Designing a minibinder against an Actinomycetes inclusion body protein

Target, an inclusion body protein from Actinomycetes (possibly one domain of it): MTVTTTASGPPGGLNVTFDRHSRTADGATPAAARRFVFLLDSSIRLNPDAFPICTRETVQAAGVAACPPESVVGSATGSYQDGSQVQAVAVNSQIAGGPGILLAFPTTGLILEQTLERVSPPYQSTYTWAIDELLPPTATPPRDRPGTSRFVITFGAVTHHDGRTVSYLETADPRCAHHFGLWSEFVTGQVVLPTDQTTPTRR

Starting binder: SLIEALYEGSEEALEEFFDRALGLFGNDEYLEISKAYLLEIIGDEEDYEEYLEDFLIWFRNKFKRRFGRDVD

Modelled complex:
């Protein structure tokens, strides 16, 4: 896994891209995921209250194109072993009465829910916030569900709120190395925690 | 069907299932409801245990997200 960070918007504002590769030893299709937790450096915080919300109801009934444009807070591309790809749009939303992100896949109609969570022990010294993505079961047997061979997701956006420019993600310390993790559980029961560190680059 | 709606990510169907399984029968009885539900979906007992394990892991995580506590 590789993470890149780019300065965006006001001082300290960030775009953060997670680039995940999954590969089996024999080149077969990777196992499907059950849960992804994107762990953000302890200096990073999110600003969901500055952005408009798009509801799950709107995305389900009319698609992400019906969302307020400023509710878009990221994007993703998934690639499968056979070379096919899917695209997703991340929108600011509310999930279970709290701030969250809907990751919508227009071509399949899939909507993934991501909650914004404080990181628990033992990882709370390195990371403060996490984006927690729980993948729902499908009708395909777990062992036969195709996992992505590569998944690239960028979190970040800039809006105008209360007379100020605000980034969705910001760091208190833009000159230091930032640590990231992607805690991953697969339908096989396998758990991995790839990590990376990077310093924000200018855009 | 309700089953297809649940697996296609209908939040209303998931919440209805959770409310029936937990509100009416308690935790000890949700396994019997889940078993009957999953056997209707898969139609083949050979795959049943794999589906049940996957569904229960997801159910416990979704429950914790919604209610802020573990199902156990």
């Amino acid at each position: 896994m590789t993470v890149t960070t780019t300065a965006s918007g006001p001082p300290g504002g960030l775009n953060v891209t997670f680039d995940r590769h999954s590969r089996t030893a024999d080149g077969a299709t990777p196992a499907a995921a059950r849960r992804f937790v994107f762990l953000l450096d302890s200096s990073i915080r999110l600003n969901p209250d500055a952005f408009p919300i798009c509801t799950r109801e709107t995305v389900q009934a009319a698609g992400v194109a019906a969302c307020p444009p400023e509710s878009v807070v990221g994007s993703a591309t998934g690639s499968y072993q056979d070379g096919s790809q899917v695209q997703a749009v991340a929108v600011n939303s509310q999930i279970a009465g709290g701030p969250g992100i809907l990751l919508a896949f227009p071509t399949t109609g899939l909507i993934l829910e991501q909650t914004l969570e404080r990181v628990s022990p033992p990882y709370q010294s390195t990371y403060t916030w996490a984006i927690d993505e729980l993948l729902p079961p499908t009708a395909t047997p777990p062992r036969d569900r195709p996992g992505t061979s590569r998944f690239v997701i960028t979190f970040g956006a800039v809006t105008h709120h209360d007379g100020r420019t605000v980034s969705y993600l910001e760091t208190a310390d833009p000159r230091c190395a930032h640590h990231f993790g992607l805690w991953s559980e697969f339908v096989t029961g396998q758990v991995v925690l790839p990590t990376d560190q990077t310093t924000p680059t200018r855009r | 069907s309700l089953i297809e709606a649940l697996y296609e990510g209908s939040e209303e169907a998931l919440e209805e299932f959770f409310d029936r399984a937990l509100g009416l029968f308690g935790n000890d009885e949700y396994l019997e409801i889940s078993k009957a539900y999953l056997l209707e979906i898969i139609g083949d007992e050979e795959d049943y245990e794999e589906y049940l394990e996957d569904f229960l892991i997801w159910f416990r995580n979704k429950f914790k997200r919604r209610f802020g506590r573990d199902v156990d």

All structures and binding changes described here are a computational model's predictions, not experimental observations.

1. Predicted binding after N61I is about the same. The starting binder has no reliable placement on the target. The isoleucine, in helix 4, rests against target R35 and L134, but this nonpolar contact brings no clear advantage, and the starting design remains the incumbent.

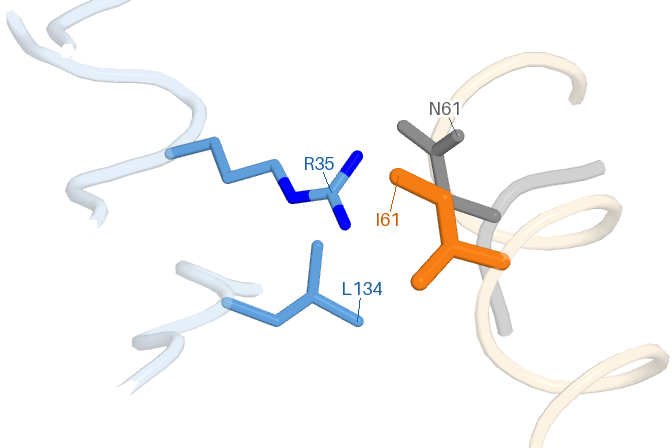
N61I beside target R35 and L134, with the old side chain gray, the new one orange and target residues blue. The close-ups each come from a single predicted structure, whose polar contacts are dashed; the discussion ignores those that don't recur across predictions.

2. The model says R65K strengthens the interface. Where the placement was uncertain, this helix 4 lysine now forms a salt bridge with target D132 and hydrogen bonds to that residue's backbone and to target T115. The target's positive R35 is close by, and lysine may fit beside it more easily than bulkier arginine. R65K is carried forward.

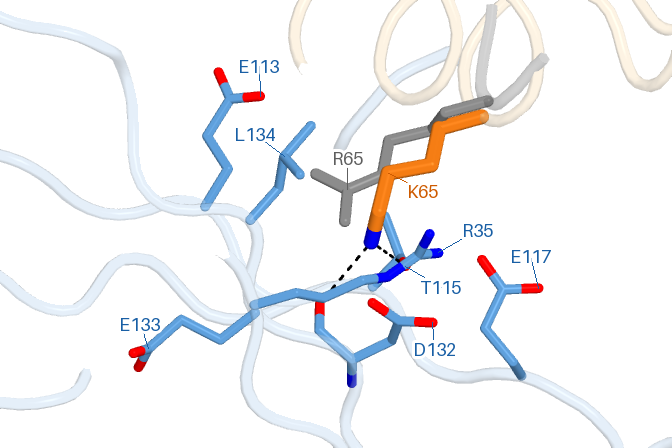
R65K among target R35, T115, D132 and their neighbors.

3. Our model estimates that N61D diminishes binding. In the incumbent, N61 hydrogen bonds to target R35 and lies against target L134; with aspartate, the binder has no dependable placement. An acid near arginine looks attractive, but partly burying a charge beside leucine may cost more than it returns. N61 stays.

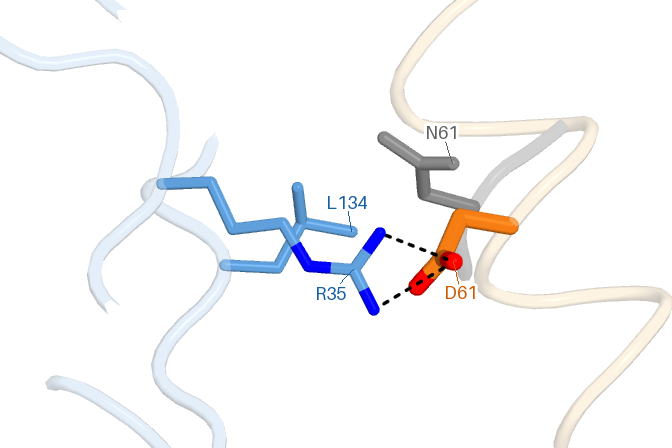
N61D with target R35 and L134.

4. If you make Y7L, predicted binding stays about where it was. The helix 1 tyrosine only grazes target A139, and leucine makes no lasting contact. There seems to be little to lose here, and the incumbent stands.

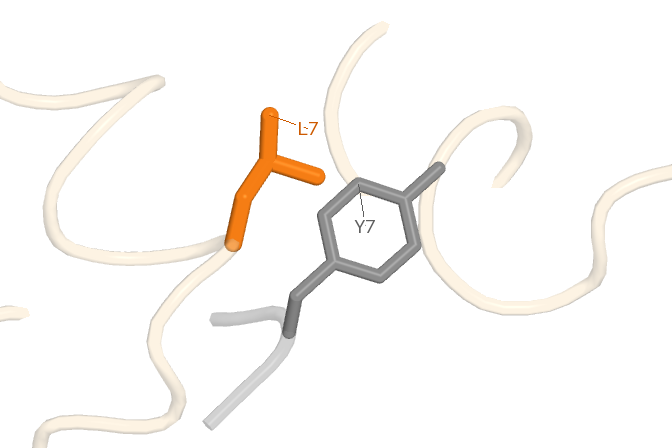
Y7L, with the old binder laid onto the new pose and no target residue close enough to draw.

5. E12T appears inconsequential for modelled binding. The helix 2 glutamate brushes target Q60, whereas threonine hydrogen bonds to it. Such a bond may merely replace one with water, so the exchange can be nearly even. E12 stays.

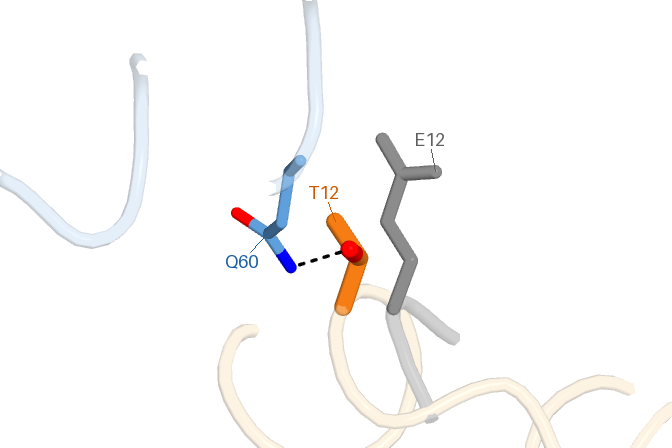
E12T beside target Q60.

6. With E12H, the predicted interaction is essentially undisturbed. Histidine, like glutamate, makes only glancing contact with target Q60, which suggests that the negative charge here matters little. The replacement is not kept.

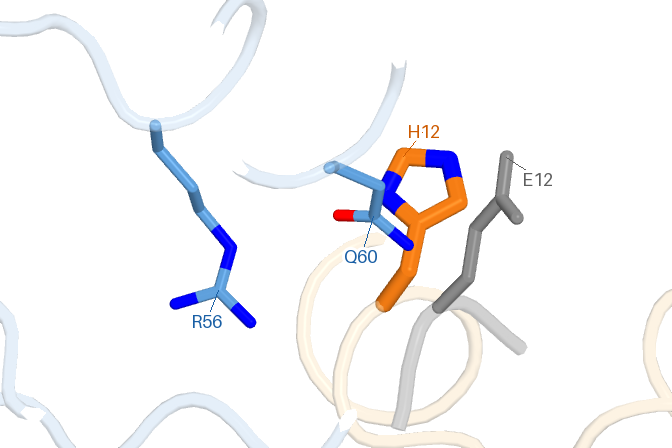
E12H with target R56 and Q60.

7. Computed binding after G43D is about the same. Neither glycine nor aspartate at this binder loop position holds a contact with the target, so the added charge presumably faces solvent. The incumbent is unchanged.

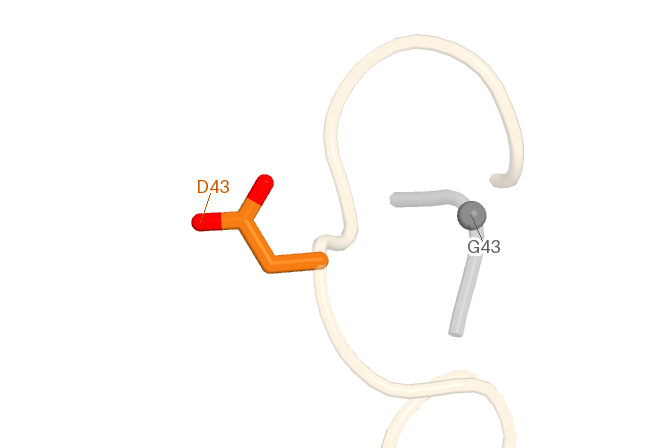
G43D, with the old binder overlaid on the new pose and no target residue in drawing range.

8. The model says E12N leaves the interface about as strong as before. Asparagine exchanges glutamate's faint contact for a hydrogen bond to target R56 and closer contact with target Q60. As with threonine, added contacts at this position bring no clear reward, and E12 stays.

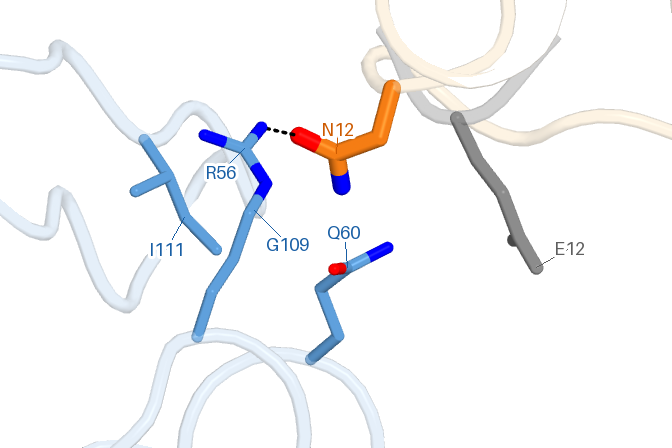
E12N with target R56, Q60, G109 and I111.

9. Our model estimates that D54K greatly diminishes binding. The helix 4 aspartate forms salt bridges with target R34 and R145 and sits against target P142. With lysine, the binder cannot be placed reliably, probably because the charge reversal turns attraction to both arginines into repulsion. D54 is retained.

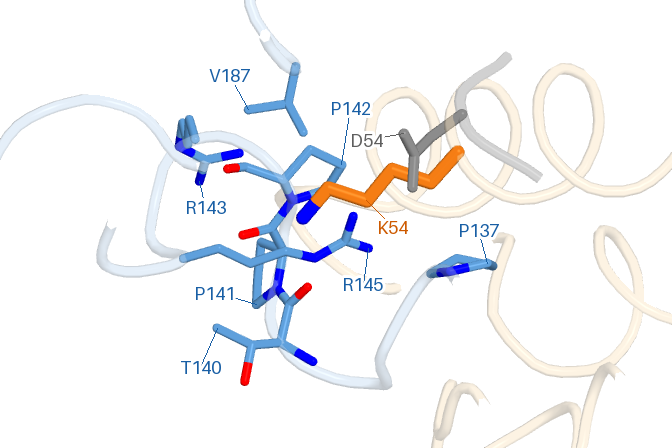
D54K laid onto the earlier design's pose, near target P142, R143, R145 and their neighbors.

10. If you make L6W, expected binding more or less stays put. The helix 1 leucine skims target A139, while tryptophan covers target P137, T138 and A139 and hydrogen bonds to the P137 backbone. Binder E11 also meets target L110. These contacts do not explain the lack of gain, and the replacement is not kept.

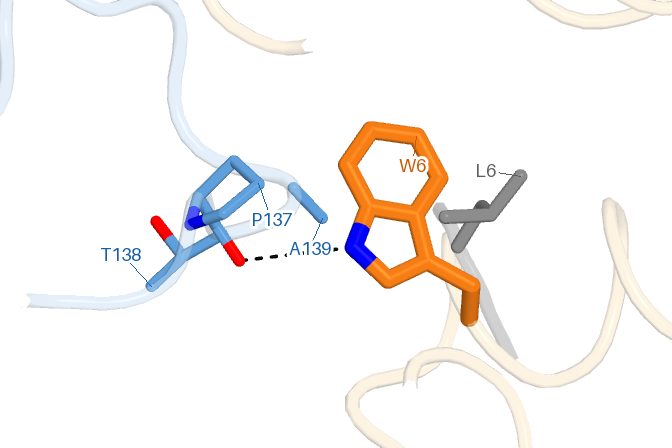
L6W beside target P137, T138 and A139.

11. L14V appears highly beneficial to predicted binding. The helix 2 leucine leans on target P137, but the shorter valine has no stable contact, and the binder shifts. Binder Y37 now meets target P137 and hydrogen bonds to the backbone of target T138. Meanwhile, binder W58 leaves target L134, binder N61 loses its bond to target R35, and binder E29 nears the like-charged target E57. This mixed exchange does not readily explain so large a gain; the smaller side chain may act indirectly, through how the helices settle. L14V joins R65K in the incumbent.

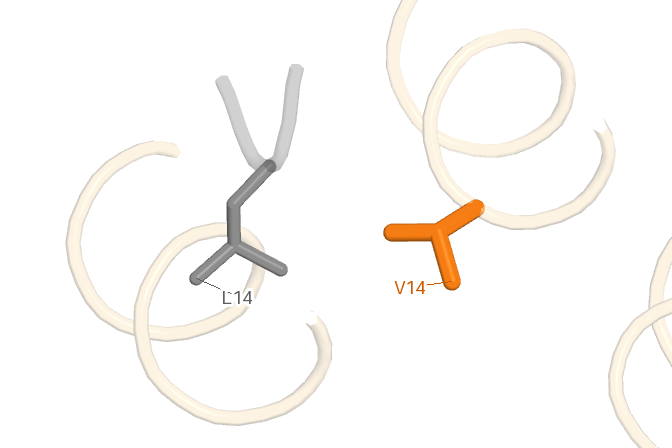
L14V, with the old binder laid onto the new pose and no target residue near enough to show.

12. Due to R66K, the modelled interaction is reinforced. The helix 4 arginine scarcely reaches target A96, whereas lysine rests against it. Binder E29 moves away from target E57 to form a salt bridge with target R56 and lie against Q60. That better charge pairing may outweigh two apparent costs: binder D28 approaches the acidic target E113, and binder Y37 gives up its contacts with target P137 and T138. R66K is carried forward too.

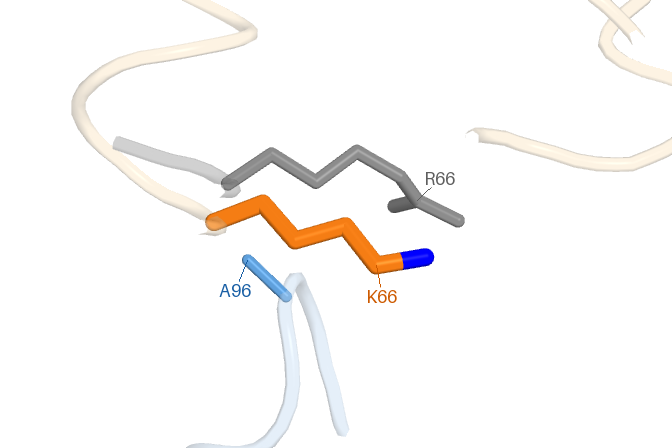
R66K beside target A96.

13. Predicted binding after E29S is much weaker. The helix 3 glutamate pairs with target R56 and touches Q60, while short, neutral serine keeps hold of neither. Binder Y30 also loses contact with target L110, and binder Y37 with target T140, so the salt bridge may help seat the whole helix. Binder D28 moves clear of target E113, evidently without compensating. E29 stays.

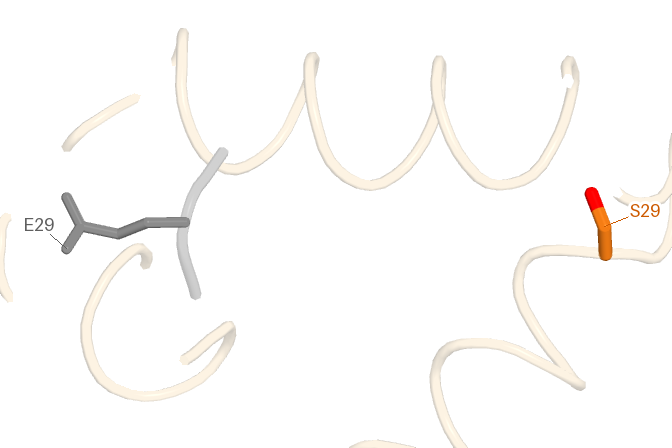
E29S, with the old binder overlaid on the new pose and no target residue close enough to draw.

14. The model says N61I, now made in the current incumbent, greatly weakens the interface. Here N61 again hydrogen bonds to target R35 and touches L134. Isoleucine contacts both but cannot form that bond. Binder E29 also loses target R56 and Q60, although binder Y37 regains target P137 and T138. The replacement was neutral in trial 1, perhaps because there was no settled interface to disrupt. N61 is retained.

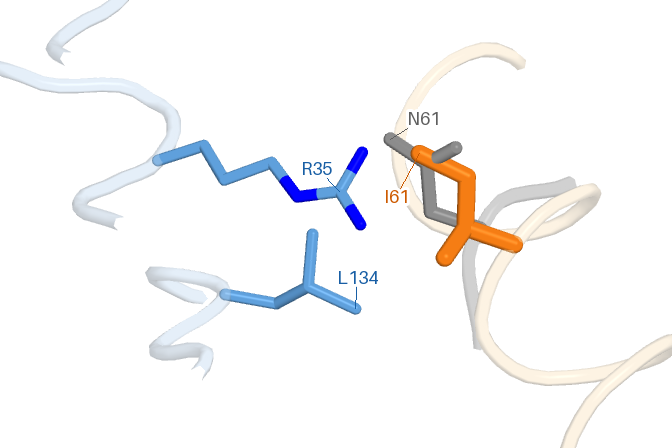
N61I in the later design, with target R35 and L134.

15. Our model estimates that S34L sharply diminishes binding. The helix 3 serine lightly brushes target P137; leucine finds no lasting contact, and the binder shifts. Binder E50 gains a hydrogen bond to the backbone of target R143 and binder Y51 meets target A139, but binder E29 parts from target R56 and Q60. The larger side chain may be incompatible with the earlier seating. S34 stays.

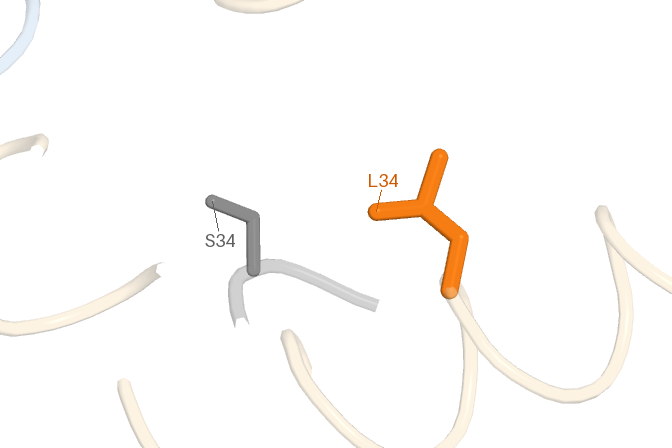
S34L, with the old binder laid onto the new pose and no target residue in drawing range.

16. If you make Y30W, predicted binding goes down. The helix 3 tyrosine lies against target L110 and P136 and hydrogen bonds to the backbone of target I111. Tryptophan keeps none of this, plausibly because it is bulkier and lacks the hydroxyl. Again binder Y37 gains target P137 and T138 while binder E29 loses its partners. The incumbent stands.

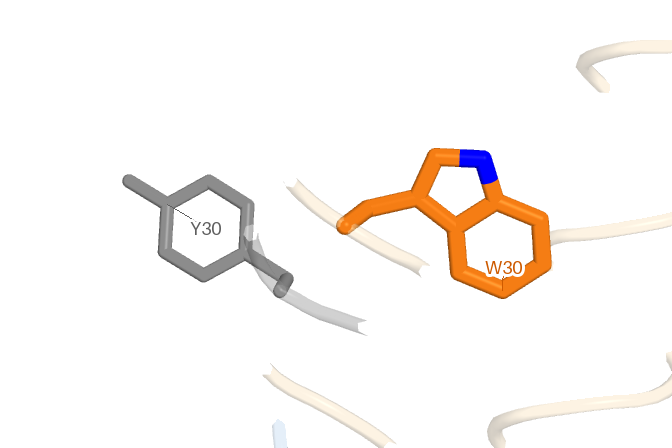
Y30W, with the old binder overlaid on the new pose and no target residue near enough to show.

17. K65M appears detrimental to computed binding. Methionine preserves lysine's packing against target D132 and L134 and removes the like charge near target R35, but forfeits the salt bridge to D132 and the hydrogen bonds to its backbone and to target T115. Binder F55 also loses target P137. The charged tip seems worth more than the repulsion it incurs, and K65 stays.

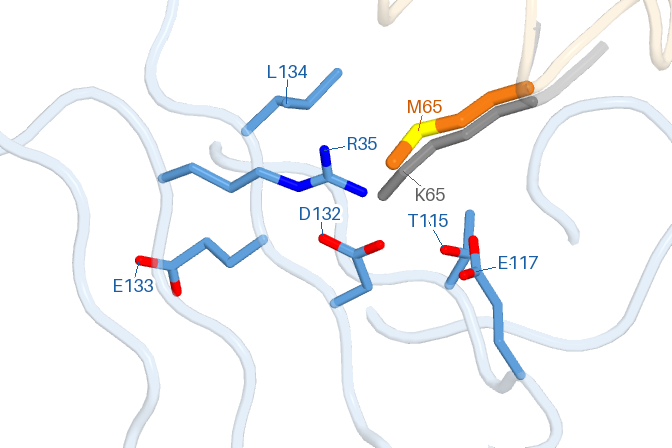
K65M among target R35, T115, D132, L134 and their neighbors.

The best design overall carries L14V+R65K+R66K. It has a confidently modelled interface and is predicted to bind far better than the start.

Final binder: SLIEALYEGSEEAVEEFFDRALGLFGNDEYLEISKAYLLEIIGDEEDYEEYLEDFLIWFRNKFKKKFGRDVD

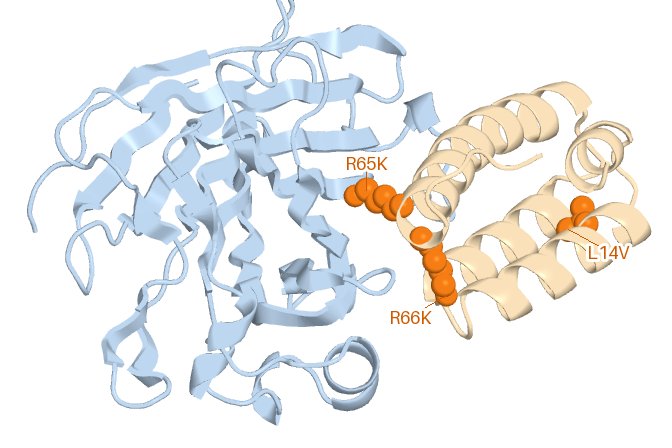
The final complex, with the target pale blue, the binder pale orange and the side chains changed by L14V+R65K+R66K as orange spheres.

The predictions favor a binder whose helices 3 and 4 match the target's charges. Acids belong at binder position 54, facing target R34 and R145, and at 29, facing target R56. Lysine is preferred to arginine or methionine at 65, beside target D132, and to arginine at 66, beside target A96. Binder D47 and E50 also pair with target R143, and binder K62 with target E113, though no trial tests them.

Among uncharged residues, the predictions favor tyrosine at binder position 30 and asparagine at 61, each combining packing with a hydrogen bond. Binder I33, Y37, Y51, F55 and W58, also untested, supply nonpolar and aromatic surface along the target stretch from L134 to T140. Valine at binder position 14 and serine at 34 both fare better than the larger leucine, while the replacements tried at 6, 7, 12 and 43 matter little. The predictions argue against reversing the charge at 54, removing it at 29 or 65, adding bulk at 30 or 34, and putting an acid or a nonpolar side chain at 61.